This site asks a binder to handle several kinds of chemistry at once. The target, a DUF4304 domain-containing protein from Bacilli, presents aromatic side chains on its strands, interspersed with polar groups and flanked by charges of both signs. A binder has to cover the greasy parts without stranding the polar ones.

Target sequence: MASERDEMIKALKMILIPLLREKGFKGSFPHFRRKLTNRIDLISFFFDRYGGGFTVEIGASPSNGFTIKGGPHIPPNKVNTTHHVPQTWLEPFEGHDSFRYDEEPVPDDIYEKLAYEVVSLLPKAEEWWNSDKIARIIEKKTKQQGYINFD

Starting minibinder, 94 residues: MIPEEDKEEMKEAVEIAKEALKKLKATKTKISIKGNGVEAIGESKKKGKVKIRIHFFDRRIKAYFYEDKGKLRVLSAPDADKMKAKISKVLLEL

The predicted pose of the binder on its target:
């Protein structure tokens, strides 16, 4: 018997992930990256440890990856929202940060419903990635976080 | 429904949240245990209304710090001990 988490992931893989790939995202569940000239767009899925729901986080990274001051360089193909990059999350309802499949009564098609709900929020994710605020933050980080090649 | 070893991480999350509110000198505090974490709210003279949420994901603990002006800090750690260290460092910078 597949777990609720496995059913939810199956629905995301069937409904959402193909659309992300069509939009240029690459990677494998739960971390996807869309590499652009000036930045990397990030989307990641975090499932509750004790079940019941998940969170969709979006973020952005300089195009060459992310370097923690005094720490390791995270290359472009490994950066995700667990790193200290500008990030936020998708809200299924205003003020809510979790997609729930444990709230009774649970519809028979809850997993598909939630996957389509994430799809419906992709335009807001695009607005966030393309915002002037994110562009300025990424530009600043790109200049500051270059390589340890300055004297 | 929470495994015994994870009950200890929940207790640690509560203590981390209490310590954070104390260091912020927050008043009107409330700490709520949720199924997957802890939510702590209060009012800080310096920061206004604050909310600290510590959430357990299947491979990470994440901490979210909300302030009145909508500023958000997000910390990620593999366990509660490392999260406590990160939170302590952030609170020293306030």

All structures here are predicted, and the binding outcomes are computed from them rather than measured. Each candidate is compared with the current lead, initially the starting design.

## Candidate 1: F56N

The binder's Phe56, on strand 3, lies against the target's Arg49 and Tyr50 and forms a backbone hydrogen bond with Arg49. F56N yields a binder predicted to grip far less firmly than the current lead. No reliable pose emerges, probably because a small amide cannot replace the ring's broad surface.

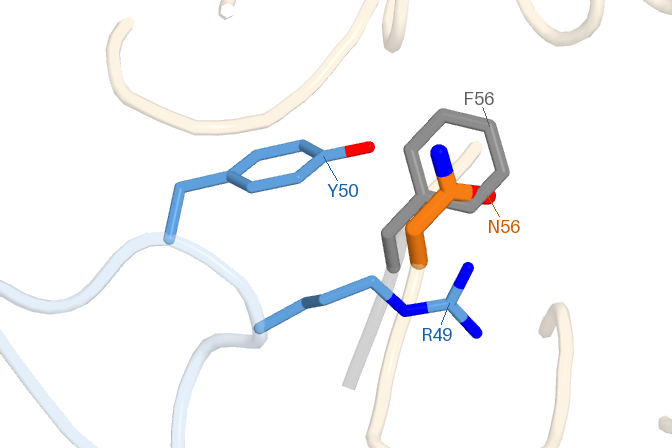
F56N overlaid on the lead's pose near Arg49 and Tyr50, with the old side chain gray, the new one orange and target residues blue. Dashes in these pictures mark polar contacts in a single prediction; the text counts only contacts that most of the models share.

## Candidate 2: S76H

The binder's Ser76, on strand 5, rests against the target's Thr82. With S76H, predicted affinity drops sharply. The binder's placement becomes uncertain, suggesting that an imidazole is too large here.

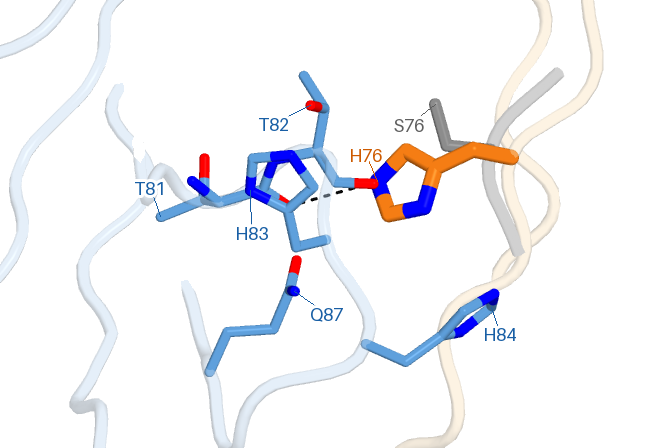
S76H with target Thr81, Thr82, His83, His84 and Gln87.

## Candidate 3: S76L

S76L puts a hydrophobic side chain at the same contact with target Thr82. Predicted engagement wanes badly, and there is no dependable pose. Histidine and leucine differ in polarity but both outsize serine, so crowding is a plausible shared cause, though both also remove the hydroxyl.

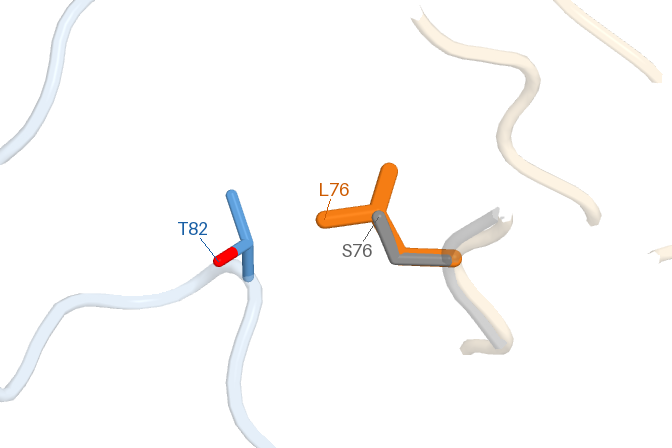
S76L overlaid on the lead's pose beside target Thr82.

## Candidate 4: I61Y

The binder's Ile61, on strand 4, only grazes the target's Arg49. The bottom line on I61Y is much poorer predicted binding. The complex is not modelled convincingly, which so marginal a contact does not explain; tyrosine may disturb the binder's own packing.

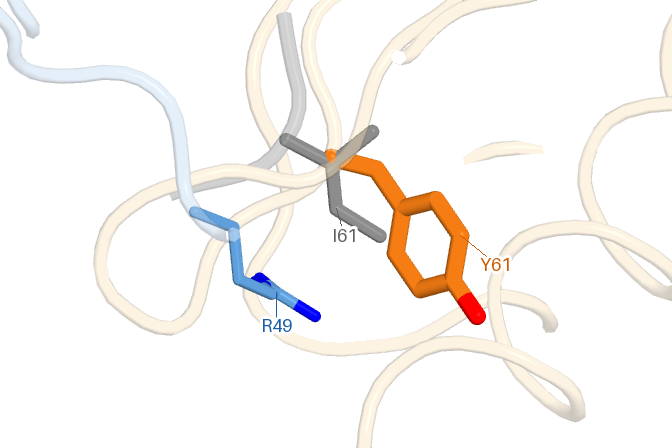
I61Y overlaid on the lead's pose near target Arg49.

## Candidate 5: F56D

F56D replaces the binder ring lying against target Arg49 and Tyr50 with a carboxylate. This one is a drop, predicted to bind far worse. No trustworthy pose results, despite the opposite charge on Arg49. As with asparagine, the missing nonpolar surface is the likely cost.

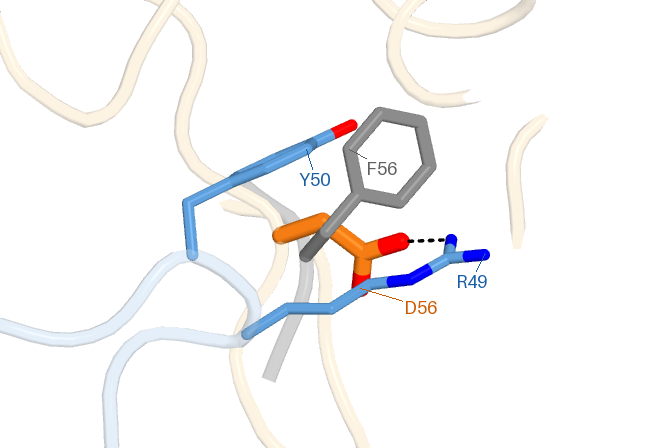
F56D with target Arg49 and Tyr50.

## Candidate 6: F57L

The binder's Phe57, on strand 3, nestles against the target's Phe46, Phe47 and Thr55, with a backbone hydrogen bond to Arg49. Grafting F57L onto the current lead greatly loosens its predicted grip. The docking is unresolved; leucine is hydrophobic but perhaps too small to fill this patch.

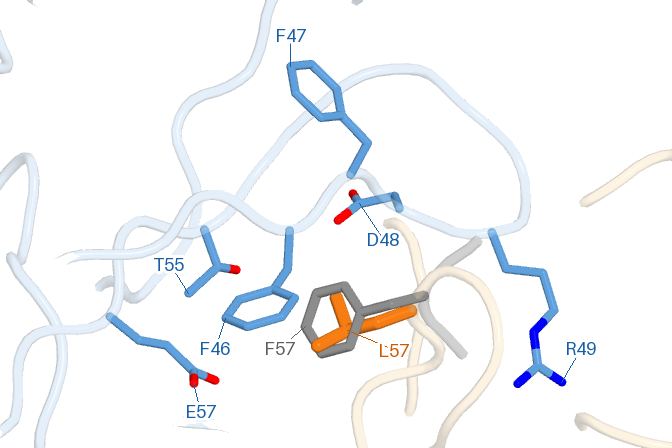
F57L with target residues including Phe46, Phe47 and Thr55.

## Candidate 7: N36I

From a loop, the binder's Asn36 hydrogen-bonds to the target's Asp48 and to the backbone of Arg49, Tyr50 and Gly51. N36I yields a binder expected to hold far less firmly, with no credible pose. Isoleucine's side chain cannot hydrogen-bond, so it presumably leaves that target loop short of partners.

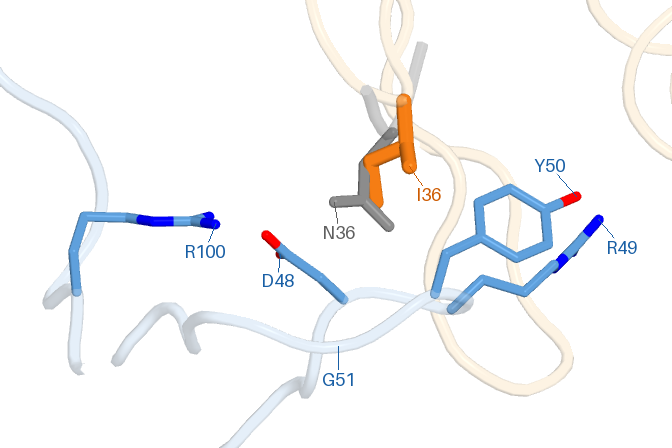
N36I with target Asp48, Arg49, Tyr50 and Gly51.

## Candidate 8: D58N

The binder's Asp58, in the loop after strand 3, makes a salt bridge with the target's Arg5 and a backbone hydrogen bond with Phe47. With D58N, computed affinity falls steeply and the pose is in doubt. Asparagine has nearly the same shape, which points to the lost negative charge.

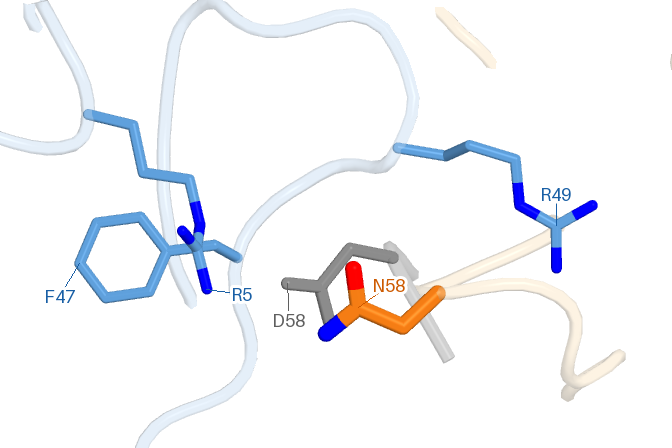
D58N overlaid on the lead's pose near target Arg5, Phe47 and Arg49.

## Candidate 9: F57M

F57M offers a flexible side chain where the binder's ring meets target Phe46, Phe47 and Thr55. Modelled engagement weakens drastically, without a settled pose. Taken with leucine, this suggests that the patch needs a flat aromatic face as well as hydrophobicity.

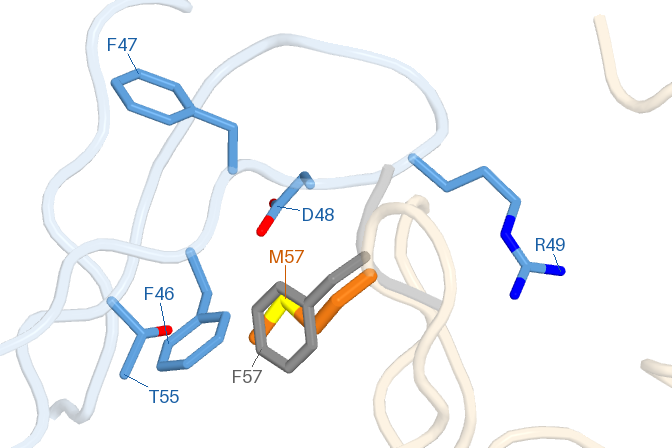
F57M with target residues including Phe46, Phe47 and Thr55.

## Candidate 10: D58E

D58E lengthens the binder acid paired with target Arg5 by one methylene. The bottom line is improved predicted binding, and this becomes the current lead.

Glu58 keeps the salt bridge and the backbone bond, and now also leans against Arg5 and Phe47. The extra reach probably adds packing while preserving the charge that asparagine lacks. Among other adjustments, binder Lys62 picks up target Phe46 but loses its hydrogen bond to Gln87.

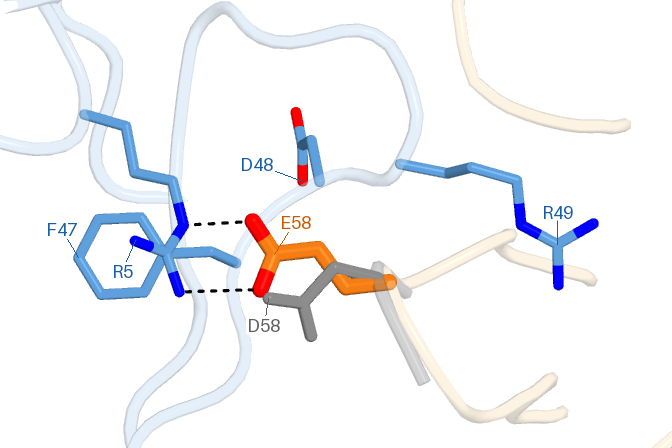
D58E with target Arg5, Phe47, Asp48 and Arg49.

## Candidate 11: M1L

Met1, at the binder's N-terminus, has no lasting contact with the target. M1L is predicted to bring no real gain or loss, and is not kept. Leu1 also stays clear of the target, and a hydrogen bond lost between binder Tyr66 and target Trp89 has little apparent effect.

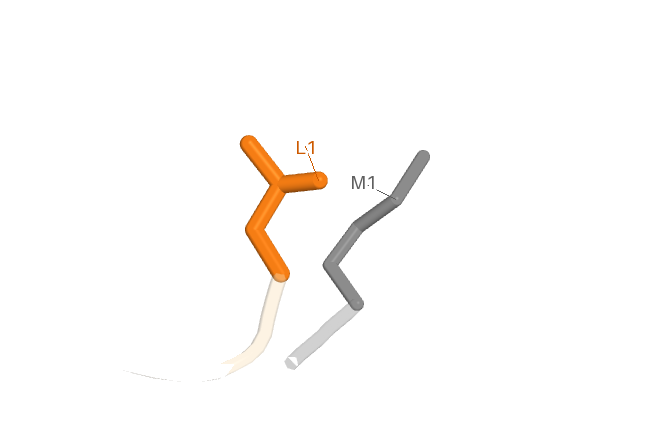
M1L, with no target residue close enough to draw.

## Candidate 12: Y64H

The binder's Tyr64, on strand 4, hydrogen-bonds to the target's Glu57 and lies against Trp89. Grafting Y64H onto the current lead loosens its predicted grip.

His64 still meets Trp89 but misses Glu57, plausibly because it is shorter. The pose shifts, and although some new hydrogen bonds form, binder Asn36 loses its bond to target Asp48 and binder Phe56 leaves target Tyr50.

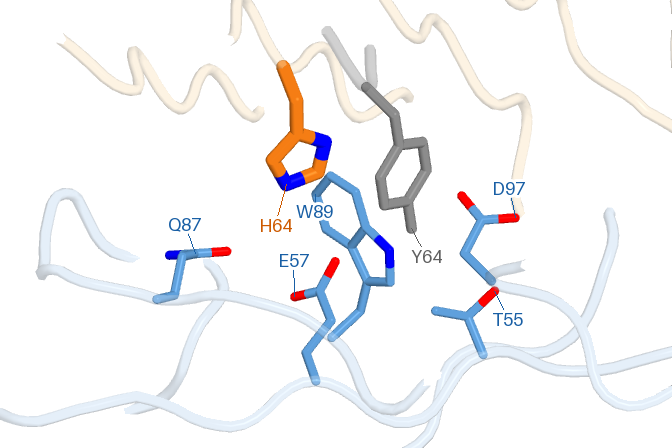
Y64H with target residues including Glu57 and Trp89.

## Candidate 13: R60V

The binder's Arg60, on strand 4, touches the target's Thr82. R60V yields a binder predicted to grip more firmly, and it takes over as the current lead, with Glu58 retained.

Val60 contacts target Phe46 instead. A compact, strand-favoring hydrophobe likely suits this aromatic neighbor better than a long cation, particularly as the arginine had no salt bridge to the target.

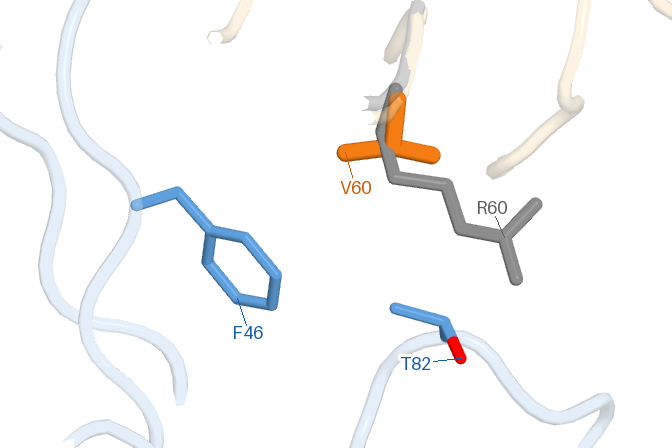
R60V with target Phe46 and Thr82.

## Candidate 14: H55K

The binder's His55, on strand 3, touches and hydrogen-bonds to the target's Asp48. With H55K, predicted affinity rises, so Lys55 joins Glu58 and Val60 in the current lead.

The lysine trades Asp48 for a hydrogen bond to target Thr55 and a salt bridge with target Asp97. Its reach and full positive charge probably suit that acidic loop. Binder Asp6 also gains a salt bridge with target Arg49, which may contribute.

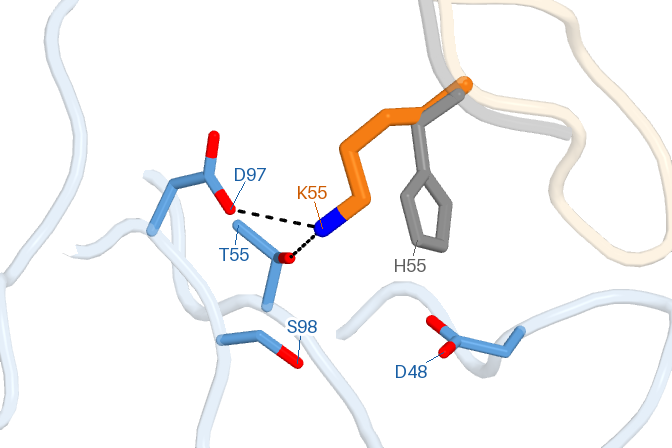
H55K with target Asp48, Thr55, Asp97 and Ser98.

## Candidate 15: R59D

The binder's Arg59 sits in a loop without a persistent target contact. Predicted engagement by the R59D variant is essentially unchanged, so the current lead stays. Asp59 finds no partner either, which may be why the charge reversal is tolerated. A new contact between binder Phe57 and target Asp48 brings no evident benefit.

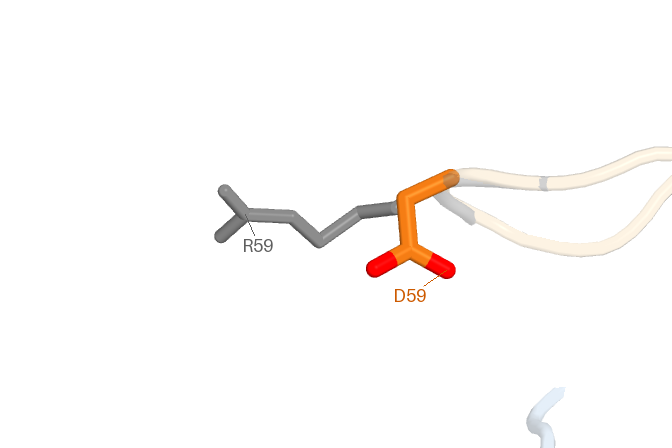
R59D, with no target residue near enough to show.

## Candidate 16: M10H

The binder's Met10, in helix 1, just brushes the target's Tyr50. The bottom line on M10H is far poorer predicted binding.

His10 makes no sustained target contact. Binder Asp6 and Glu9 lose their salt bridges with target Arg49, and Asp6 stops resting on Tyr50, losses that gains at Gln87 and Trp89 do not offset. Methionine may help hold this helix in position.

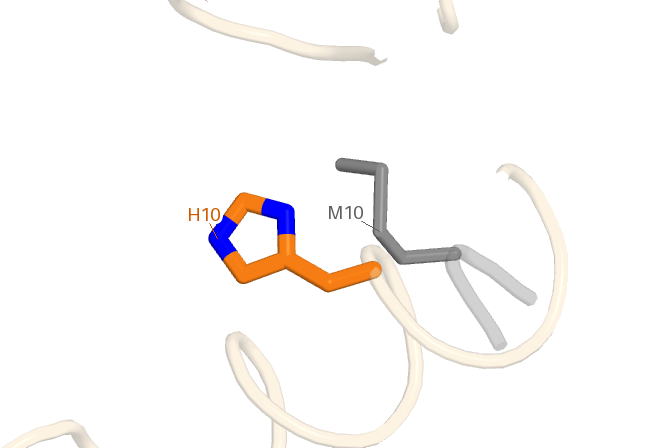
M10H with the previous binder overlaid on the new pose and no target residue close enough to draw.

## Candidate 17: G37E

The binder's Gly37, on strand 2 right after Asn36, has no regular target contact. G37E is a drop, with much worse predicted binding. Glu37 does not engage the target either, and binder Lys55 loses its hydrogen bond to target Thr55. That hardly explains so large an effect; the local backbone may need glycine's flexibility.

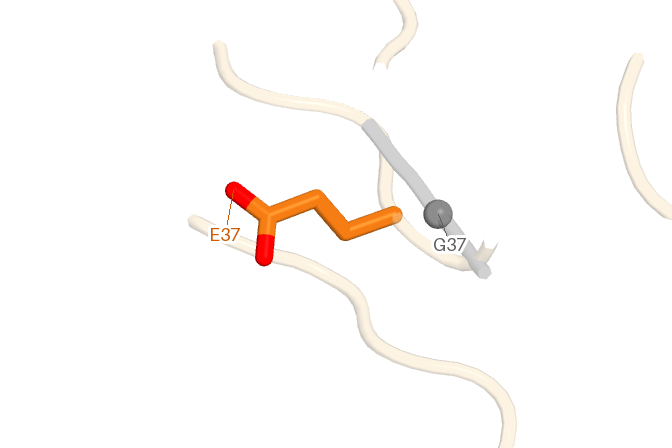
G37E, with no target residue within drawing range.

## What this target wants

The best design carries H55K, D58E and R60V. It is predicted to bind far better than the start, with a confidently modelled interface.

Final sequence: MIPEEDKEEMKEAVEIAKEALKKLKATKTKISIKGNGVEAIGESKKKGKVKIRIKFFERVIKAYFYEDKGKLRVLSAPDADKMKAKISKVLLEL

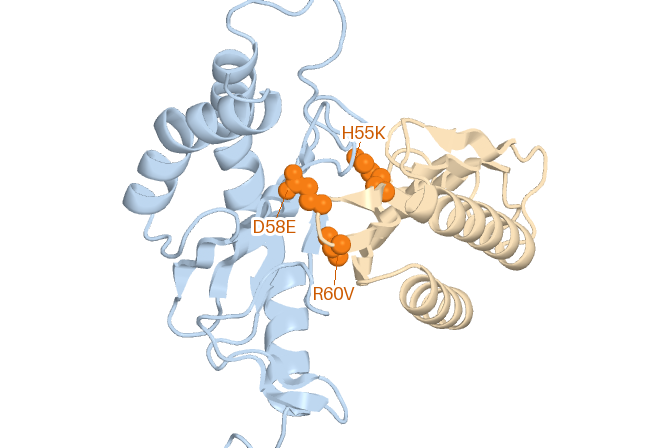
The final complex, with the target pale blue, the binder pale orange and the substituted side chains as orange spheres.

The predictions favor aromatic rings at binder positions 56 and 57, against the target's Arg49 and its Phe46, Phe47 and Thr55 patch respectively, with a small hydrophobe at 60 also meeting Phe46. Backbone hydrogen bonds from binder positions 56 to 58 to target Phe47 and Arg49 hold this center in register.

Around it, they favor polar groups with the right reach: glutamate at 58 for target Arg5, lysine at 55 for Thr55 and Asp97, asparagine at 36 for Asp48, and tyrosine at 64 for Glu57 and Trp89. Binder Asp6 and Glu9 pair with target Arg49, and binder Lys62 with target Glu57, though these positions are not varied.

They argue against small polar residues at 56, aliphatic ones at 57 or 36, a neutral amide at 58, histidine at 64 and bulk at 76. Binder positions 1 and 59 tolerate the substitutions tried, but little target contact is no guarantee of freedom: Met10, Gly37 and Ile61 all look best left alone.